# Recognition of an Acidovorax DUF2141 protein by a helical minibinder

A surface that mixes exposed aromatic rings with charged side chains poses a double problem: a partner must cover nonpolar area while compensating any polar groups it deprives of water. Here that surface belongs to a DUF2141 domain-containing protein from an unclassified Acidovorax.

Target sequence, possibly a single domain: MARAHAADVRVGIENLPTVPSRIFVAVYDSAETMKSNTPLRTEITGAQGDPTVVSFRDLPAGTYAFVAFADENSNGKLDTNLVGMPTERYGFSNNVMGLFGPPDFNAASVQVPDQPKSISIKLR

Starting binder, 83 residues long: NELKRMLMMIMEMLRIMYWMLWAMLMPAAMRLAERRRERERRGGNEEDEREEREIMEEMRMYQMMMDILEEMYKMVRRMYDAQ

Modelled complex:
Amino acid sequence: MARAHAADVRVGIENLPTVPSRIFVAVYDSAETMKSNTPLRTEITGAQGDPTVVSFRDLPAGTYAFVAFADENSNGKLDTNLVGMPTERYGFSNNVMGLFGPPDFNAASVQVPDQPKSISIKLR
Amino acid sequence: NELKRMLMMIMEMLRIMYWMLWAMLMPAAMRLAERRRERERRGGNEEDEREEREIMEEMRMYQMMMDILEEMYKMVRRMYDAQ
């Protein structure tokens, strides 16, 4: 078989906005790339119900972190509350948060085997 | 225990500023991904590459500021713990 150890990963995005929105999902393969926001892969799709499934095809077996963001107005901006904090329109794999801000790679990391896998991310 | 309370308030302010920057960073990452997909579909030119570089510079600026805020948070946290 010429293909390396890879599999499709389905990411179910839950707790979506009630208005039409676009869903952005990014995959990181290391702490360094996650911190510098240099994703291995990205997917963008229109929300199609709760959950909306975003698929990453042929992801090599390994350790990855996923981040999801909902763009409610298709304006490329994350909605914020009155004090400037983002509303609950983002999430991370393992549904974790960091002590200061977004989680680090290890906290959000999932093992992707060489067979199909499904995960869910609940937007906050 | 006024000092501890002040340090906690500073830490919370730094958290809010960090999240505000993250909220600017993620949409920029989305715009970059969108433009790269369009360029791959129709072929790119020098204008497309310049515009992508501008988004990447914007993102680096947010990331740099976020790194500074994180270091400031660590310092304040150490002061809080040392009391």

Every structure and outcome described here comes from computational prediction rather than measurement. Each round modifies the best design so far.

## Round 1: R37E + Q63D

Binder R37, in helix 1, forms a salt bridge with target E43 and a hydrogen bond to the T42 backbone; binder Q63, in helix 2, touches target S36. The modelled interaction gets much weaker. D63 keeps its contact, but E37 has none, possibly because target E43 repels it.

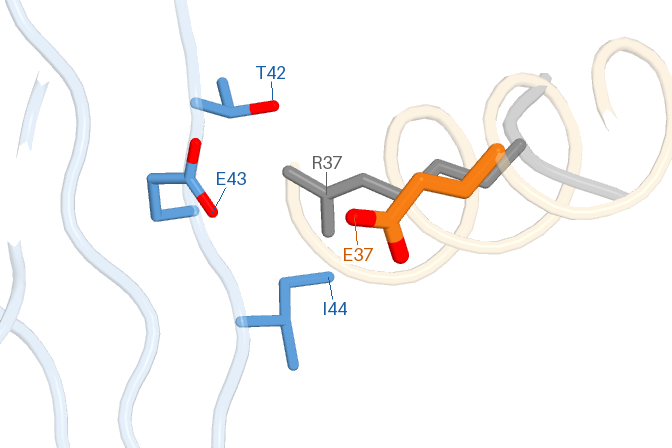
R37E near target T42, E43 and I44, with the old side chain gray, the new one orange and target residues blue. Dashes in these pictures mark polar contacts in a single prediction; the text goes by what most predictions agree on, which may be fewer bonds.

## Round 2: A29I + E51K

In helix 1, A29 rests on target F24, while E51 in helix 2 has no lasting contact. Predicted affinity rises, and both substitutions are kept. I29 additionally reaches target N37 and P39, and K51 stays uninvolved; their contributions cannot be separated. Binder R37 loses its salt bridge.

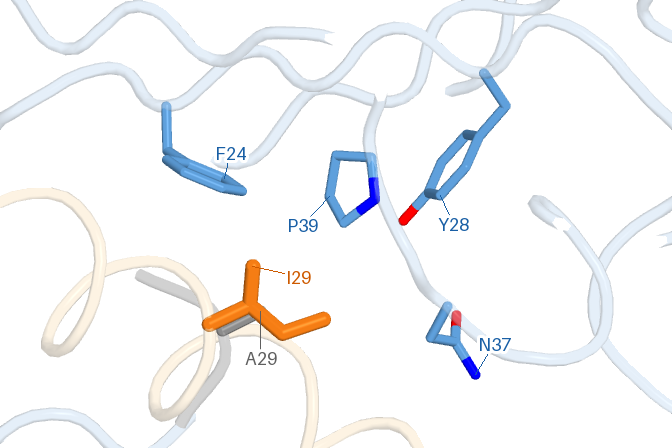
A29I with target F24, N37 and P39.

## Round 3: L14G + E34Q

Along helix 1, L14 grazes target F100, and E34 pairs with target R22 while touching I44. The substitutions are predicted to be damaging. G14 touches nothing and Q34 retains only target I44. Glycine may destabilize the helix, so the lost salt bridge need not be the cause.

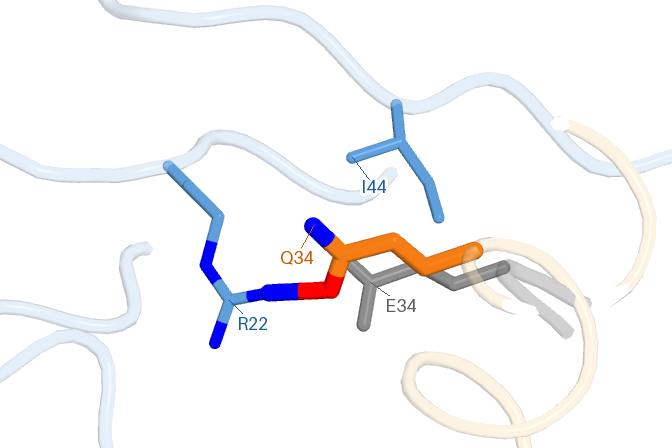
E34Q with target R22 and I44.

## Round 4: L25D + P27R

Midway along helix 1, L25 touches target N37, and P27 lies against target F69, G76, K77 and L78. The modelled interaction gets stronger, and both are carried forward. D25 hydrogen-bonds to target N37. R27 retains the F69 contact, forms salt bridges with target D71 and E88, and bonds to the K77 backbone. Matching these polar groups probably helps, as may removing a proline from a helix.

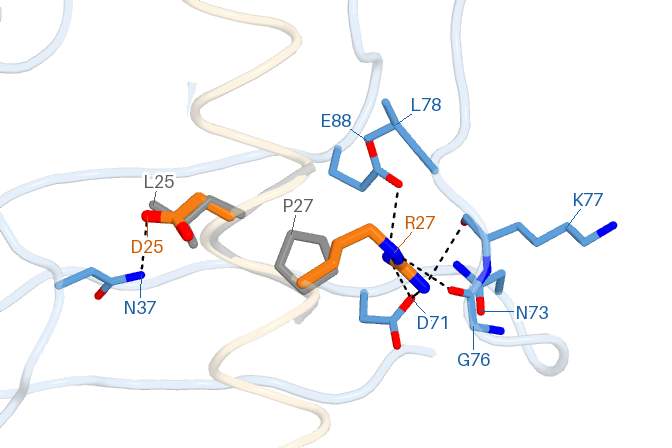
L25D and P27R with target N37, D71, K77 and E88.

## Round 5: D25Y + Q63Y

Binder D25 and Q63 hydrogen-bond to target N37 and the S36 backbone, respectively. Predicted affinity falls sharply. Both tyrosines make contact and Y25 bonds to the target S36 backbone, but the original hydrogen bonds vanish, along with the salt bridge from binder D67 to target K35. Two rings may crowd this polar patch.

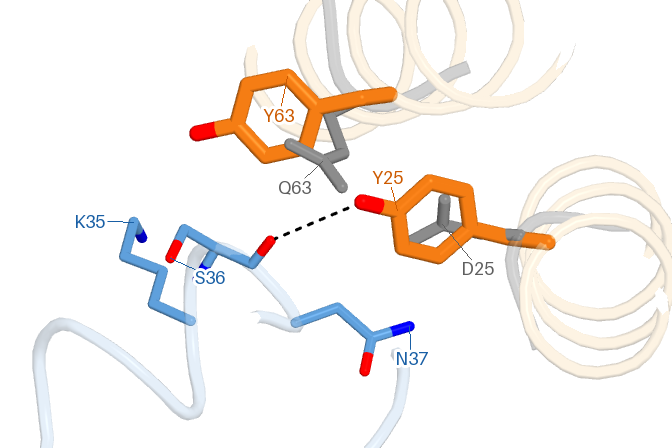
D25Y and Q63Y with target K35, S36 and N37.

## Round 6: I16H + R37M

I16 in helix 1 touches target M85, and R37 still bonds to the target T42 backbone. The pair is predicted to be tolerated but is not kept. H16 loses contact and M37 only brushes target I44, suggesting that both old contacts are dispensable.

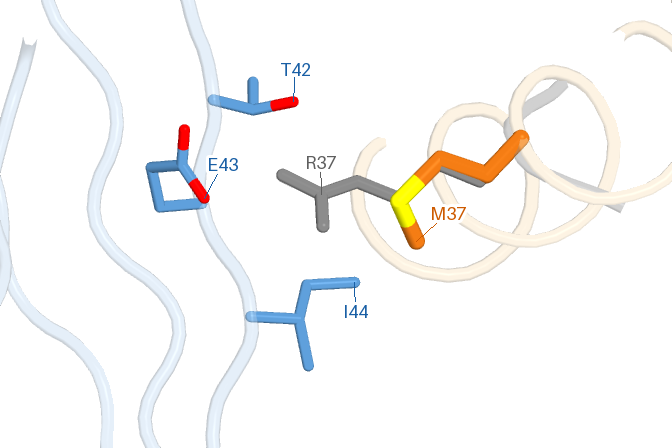
R37M with target T42, E43 and I44.

## Round 7: E34L + Y73Q

Binder E34 pairs with target R22; Y73, in helix 2, leans on target F100. Predicted affinity holds steady, and neither is retained. L34 lies against target R22 and I44, and Q73 bonds to the F100 backbone, perhaps offsetting what is lost.

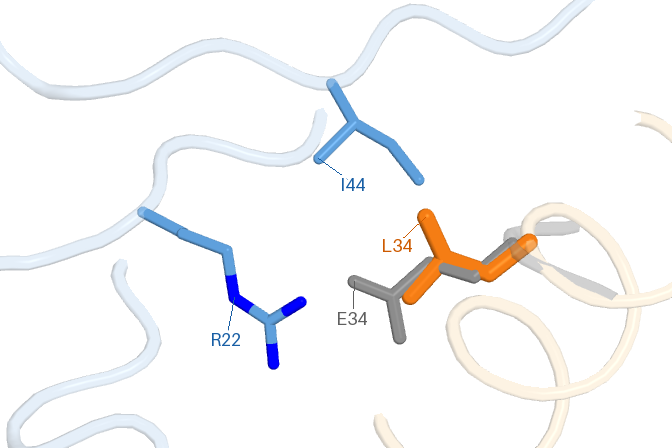
E34L with target R22 and I44.

## Round 8: A23M + R27F

A23 in helix 1 touches target P86, while R27 bridges target D71 and E88. This combination is predicted to be severely damaging. M23 reaches target F69, L78, P86 and Y90, and F27 covers both carboxylates without balancing their charge, which is probably costly. The added bulk may also displace binder Y18 and W19, which lose contacts.

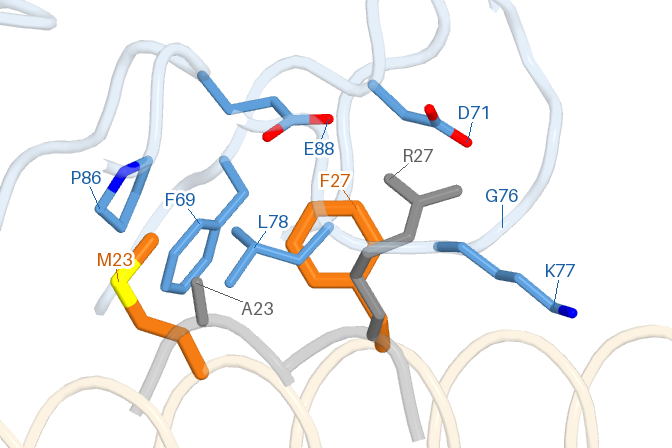
A23M and R27F with target F69, D71, P86 and E88.

## Round 9: E34F + R37Y

Binder E34 and R37 make polar links to target R22 and T42. The modelled interaction gets weaker. Neither new ring finds a stable contact, so bulky aromatics seem poorly placed over these strands.

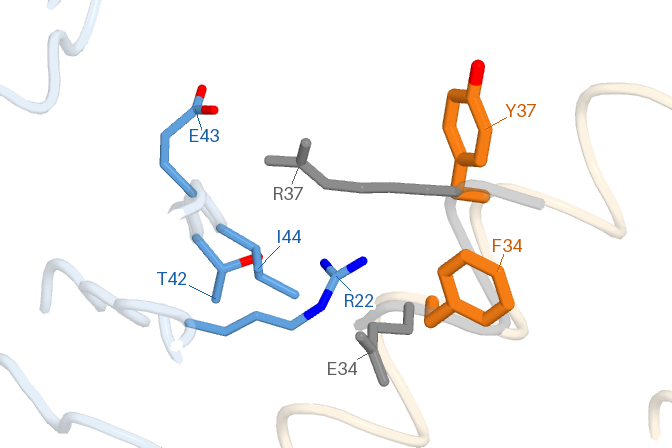
E34F and R37Y with target R22, T42 and I44.

## Round 10: M26T + A33L

In helix 1, M26 sits on target F24 and F69, and A33 skims target F24, T42 and I44. Predicted affinity falls. T26 still meets both rings, and L33 contacts target F24 and T42, but binder A23, D25 and I29 each lose a contact. Threonine's low helix propensity or leucine's bulk could be responsible.

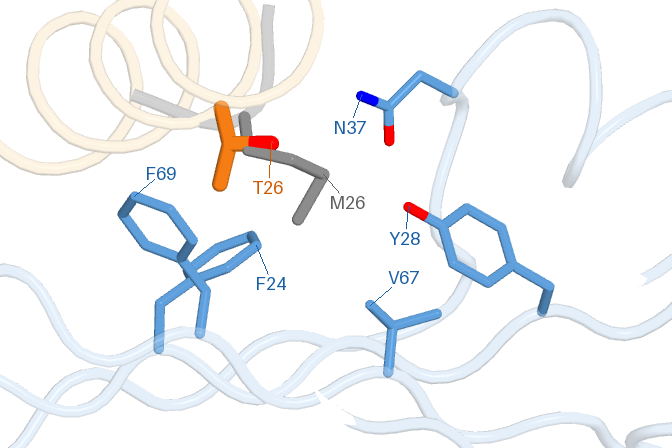
M26T with target F24 and F69.

## Round 11: I29V + E34D

Binder I29 touches target F24, N37 and P39; E34 meets target R22 and I44. Shortening both is predicted to be tolerated, leaving the best design so far in place. V29 keeps the same partners and D34 keeps the salt bridge, so the extra length appears unnecessary.

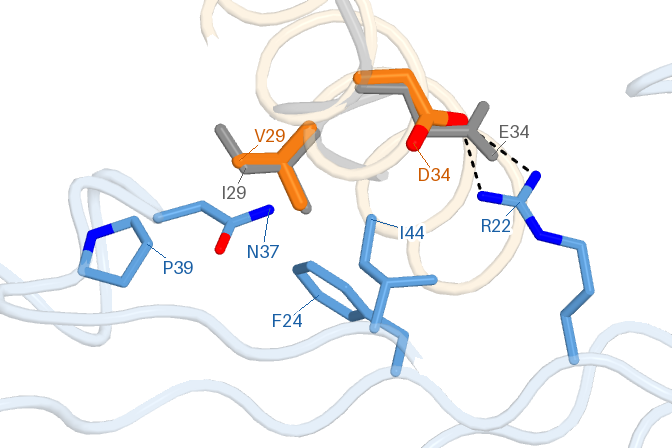
I29V and E34D with target R22, F24, N37 and P39.

## Round 12: A33S + Y73D

Binder A33 lightly touches the target strands around T42, and Y73 contacts target F100. The modelled interaction is essentially unchanged, and neither is kept. S33 hydrogen-bonds to target T42 and D73 remains against F100, suggesting that both positions accept small polar groups.

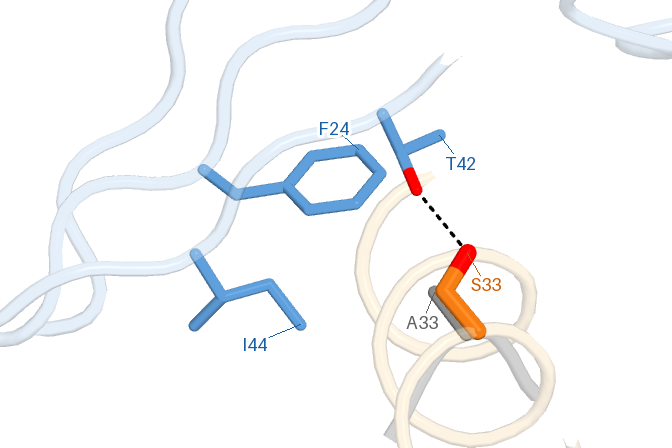
A33S with target F24, T42 and I44.

## Round 13: D25Q + R27S

Binder D25 bonds to target N37, and R27 pairs with target D71 and E88. The substitutions are predicted to be damaging. Q25 still bonds to target N37, but S27 reaches only the G76 backbone. The missing salt bridges are a likely cause, although binder Q63 also releases target S36.

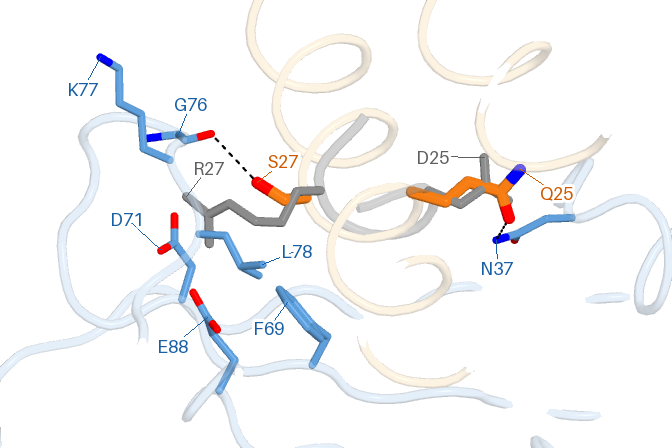
D25Q and R27S with target N37, D71, G76 and E88.

## Round 14: M24K + M26R

M24 in helix 1 has no regular partner, whereas M26 covers target F24 and F69. Predicted affinity falls. K24 brushes target L78; R26 bonds to target Y28 and N37 and keeps F69 but leaves F24. A charge probably suits this aromatic patch less well than methionine does.

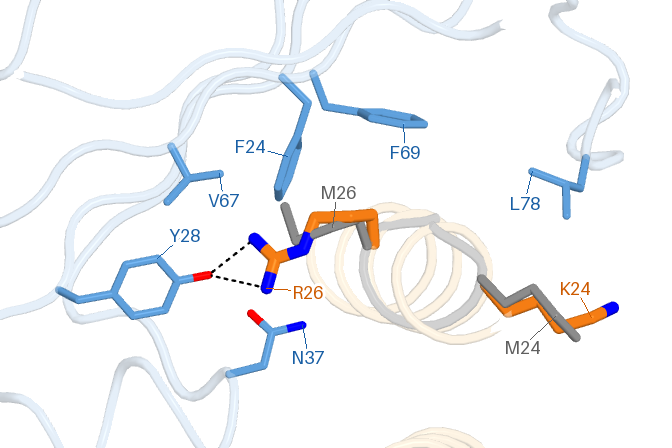
M24K and M26R with target F24, Y28, N37, F69 and L78.

## Round 15: M20R + I29A

M20 in helix 1 touches target P86, and I29 spans target F24, N37 and P39. The pair is predicted to be advantageous and joins the best design so far. R20 lies on target M85, A29 keeps only F24, and binder A23 moves from target P86 to F69 and E88. The helix may settle differently; either way, isoleucine at position 29 appears inessential.

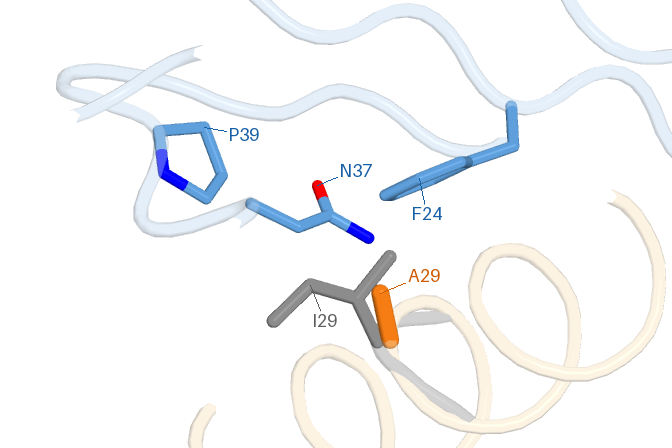
I29A with target F24, N37 and P39.

## Round 16: M30L + A82E

M30 in helix 1 contacts target R22, F24, I44 and F69; A82 in helix 2 lies outside the interface. Predicted affinity scarcely moves, and neither is retained. L30 touches target F24, I44 and D71, plausibly preserving the nonpolar cover, while E82 makes no contact.

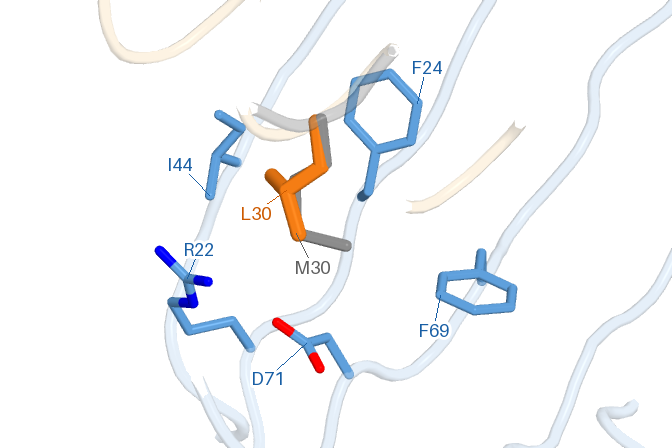
M30L with target F24, I44, F69 and D71.

## Round 17: E34K + Y73R

Binder E34 pairs with target R22, and Y73 rests on target F100. The substitutions are predicted to be tolerated but are not kept. K34 touches target I44 despite the like charge of nearby R22, and R73 stays on F100. The salt bridge at position 34 apparently contributes little.

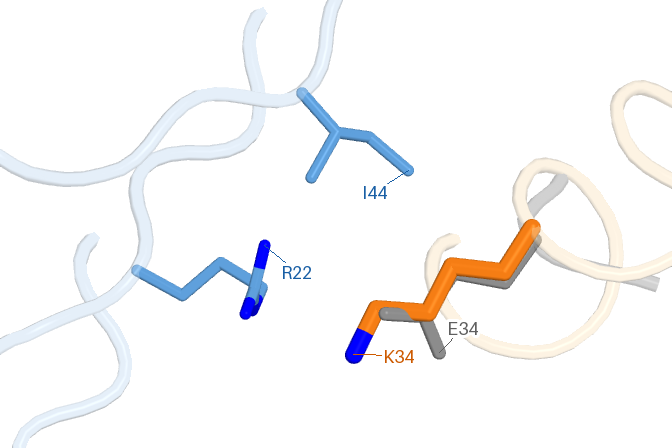
E34K with target R22 and I44.

## Round 18: A29R + E70D

Binder A29 touches target F24; E70 in helix 2 pairs with target K35 and contacts F100. The modelled interaction gets weaker. R29 adds contacts with target N37 and P39, including a backbone hydrogen bond, while D70 loses the salt bridge and only grazes F100. Aspartate may be too short, or arginine unsuitable beside target F24.

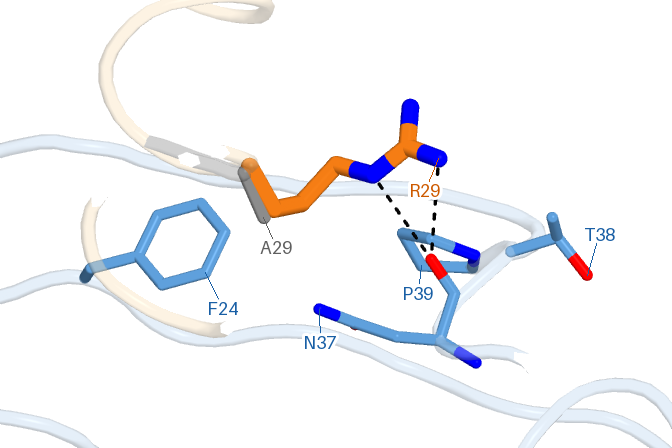
A29R with target F24, N37 and P39.

## The design with M20R + L25D + P27R + E51K

Round 15 gives the best design overall, with a confidently modelled interface and a predicted interaction far stronger than at the start.

Final sequence: NELKRMLMMIMEMLRIMYWRLWAMDMRAAMRLAERRRERERRGGNEEDERKEREIMEEMRMYQMMMDILEEMYKMVRRMYDAQ

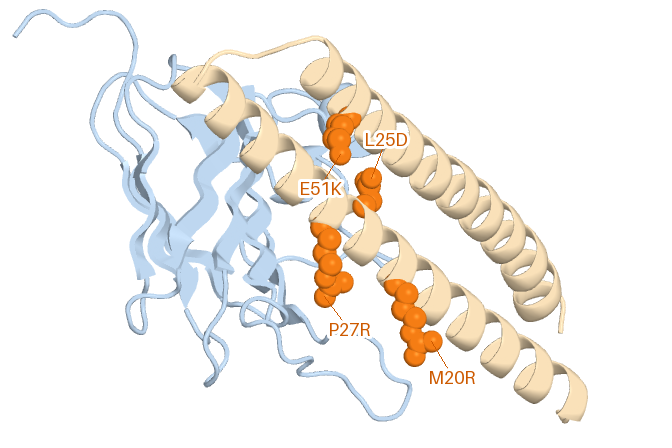
The final complex, with the target pale blue, the binder pale orange and side chains that differ from the start as orange spheres.

## What this target wants from a binder

The predictions favor a helix with a nonpolar core. Binder Y18, W19 and W22 together cover target V67, F69, Y90, F92, M97 and F100 through P102, although no round tests them directly. Beside target F24 and F69, the models favor methionine at binder position 26 and accept methionine or leucine at 30.

Around that core, they favor matched polar groups: binder R27 between target D71 and E88, binder D25 and Q63 at target N37 and S36, and binder D67 and E70 near target K35. Binder positions 34 and 73 accept varied chemistry, and alanine suffices at 29.

The predictions disfavor losing the charge at binder position 27, tyrosines at 25 and 63, rings at 34 and 37, acids at 37 and 63, threonine or arginine at 26, and glycine at 14. Because the substitutions come in pairs, each single-position preference remains an inference.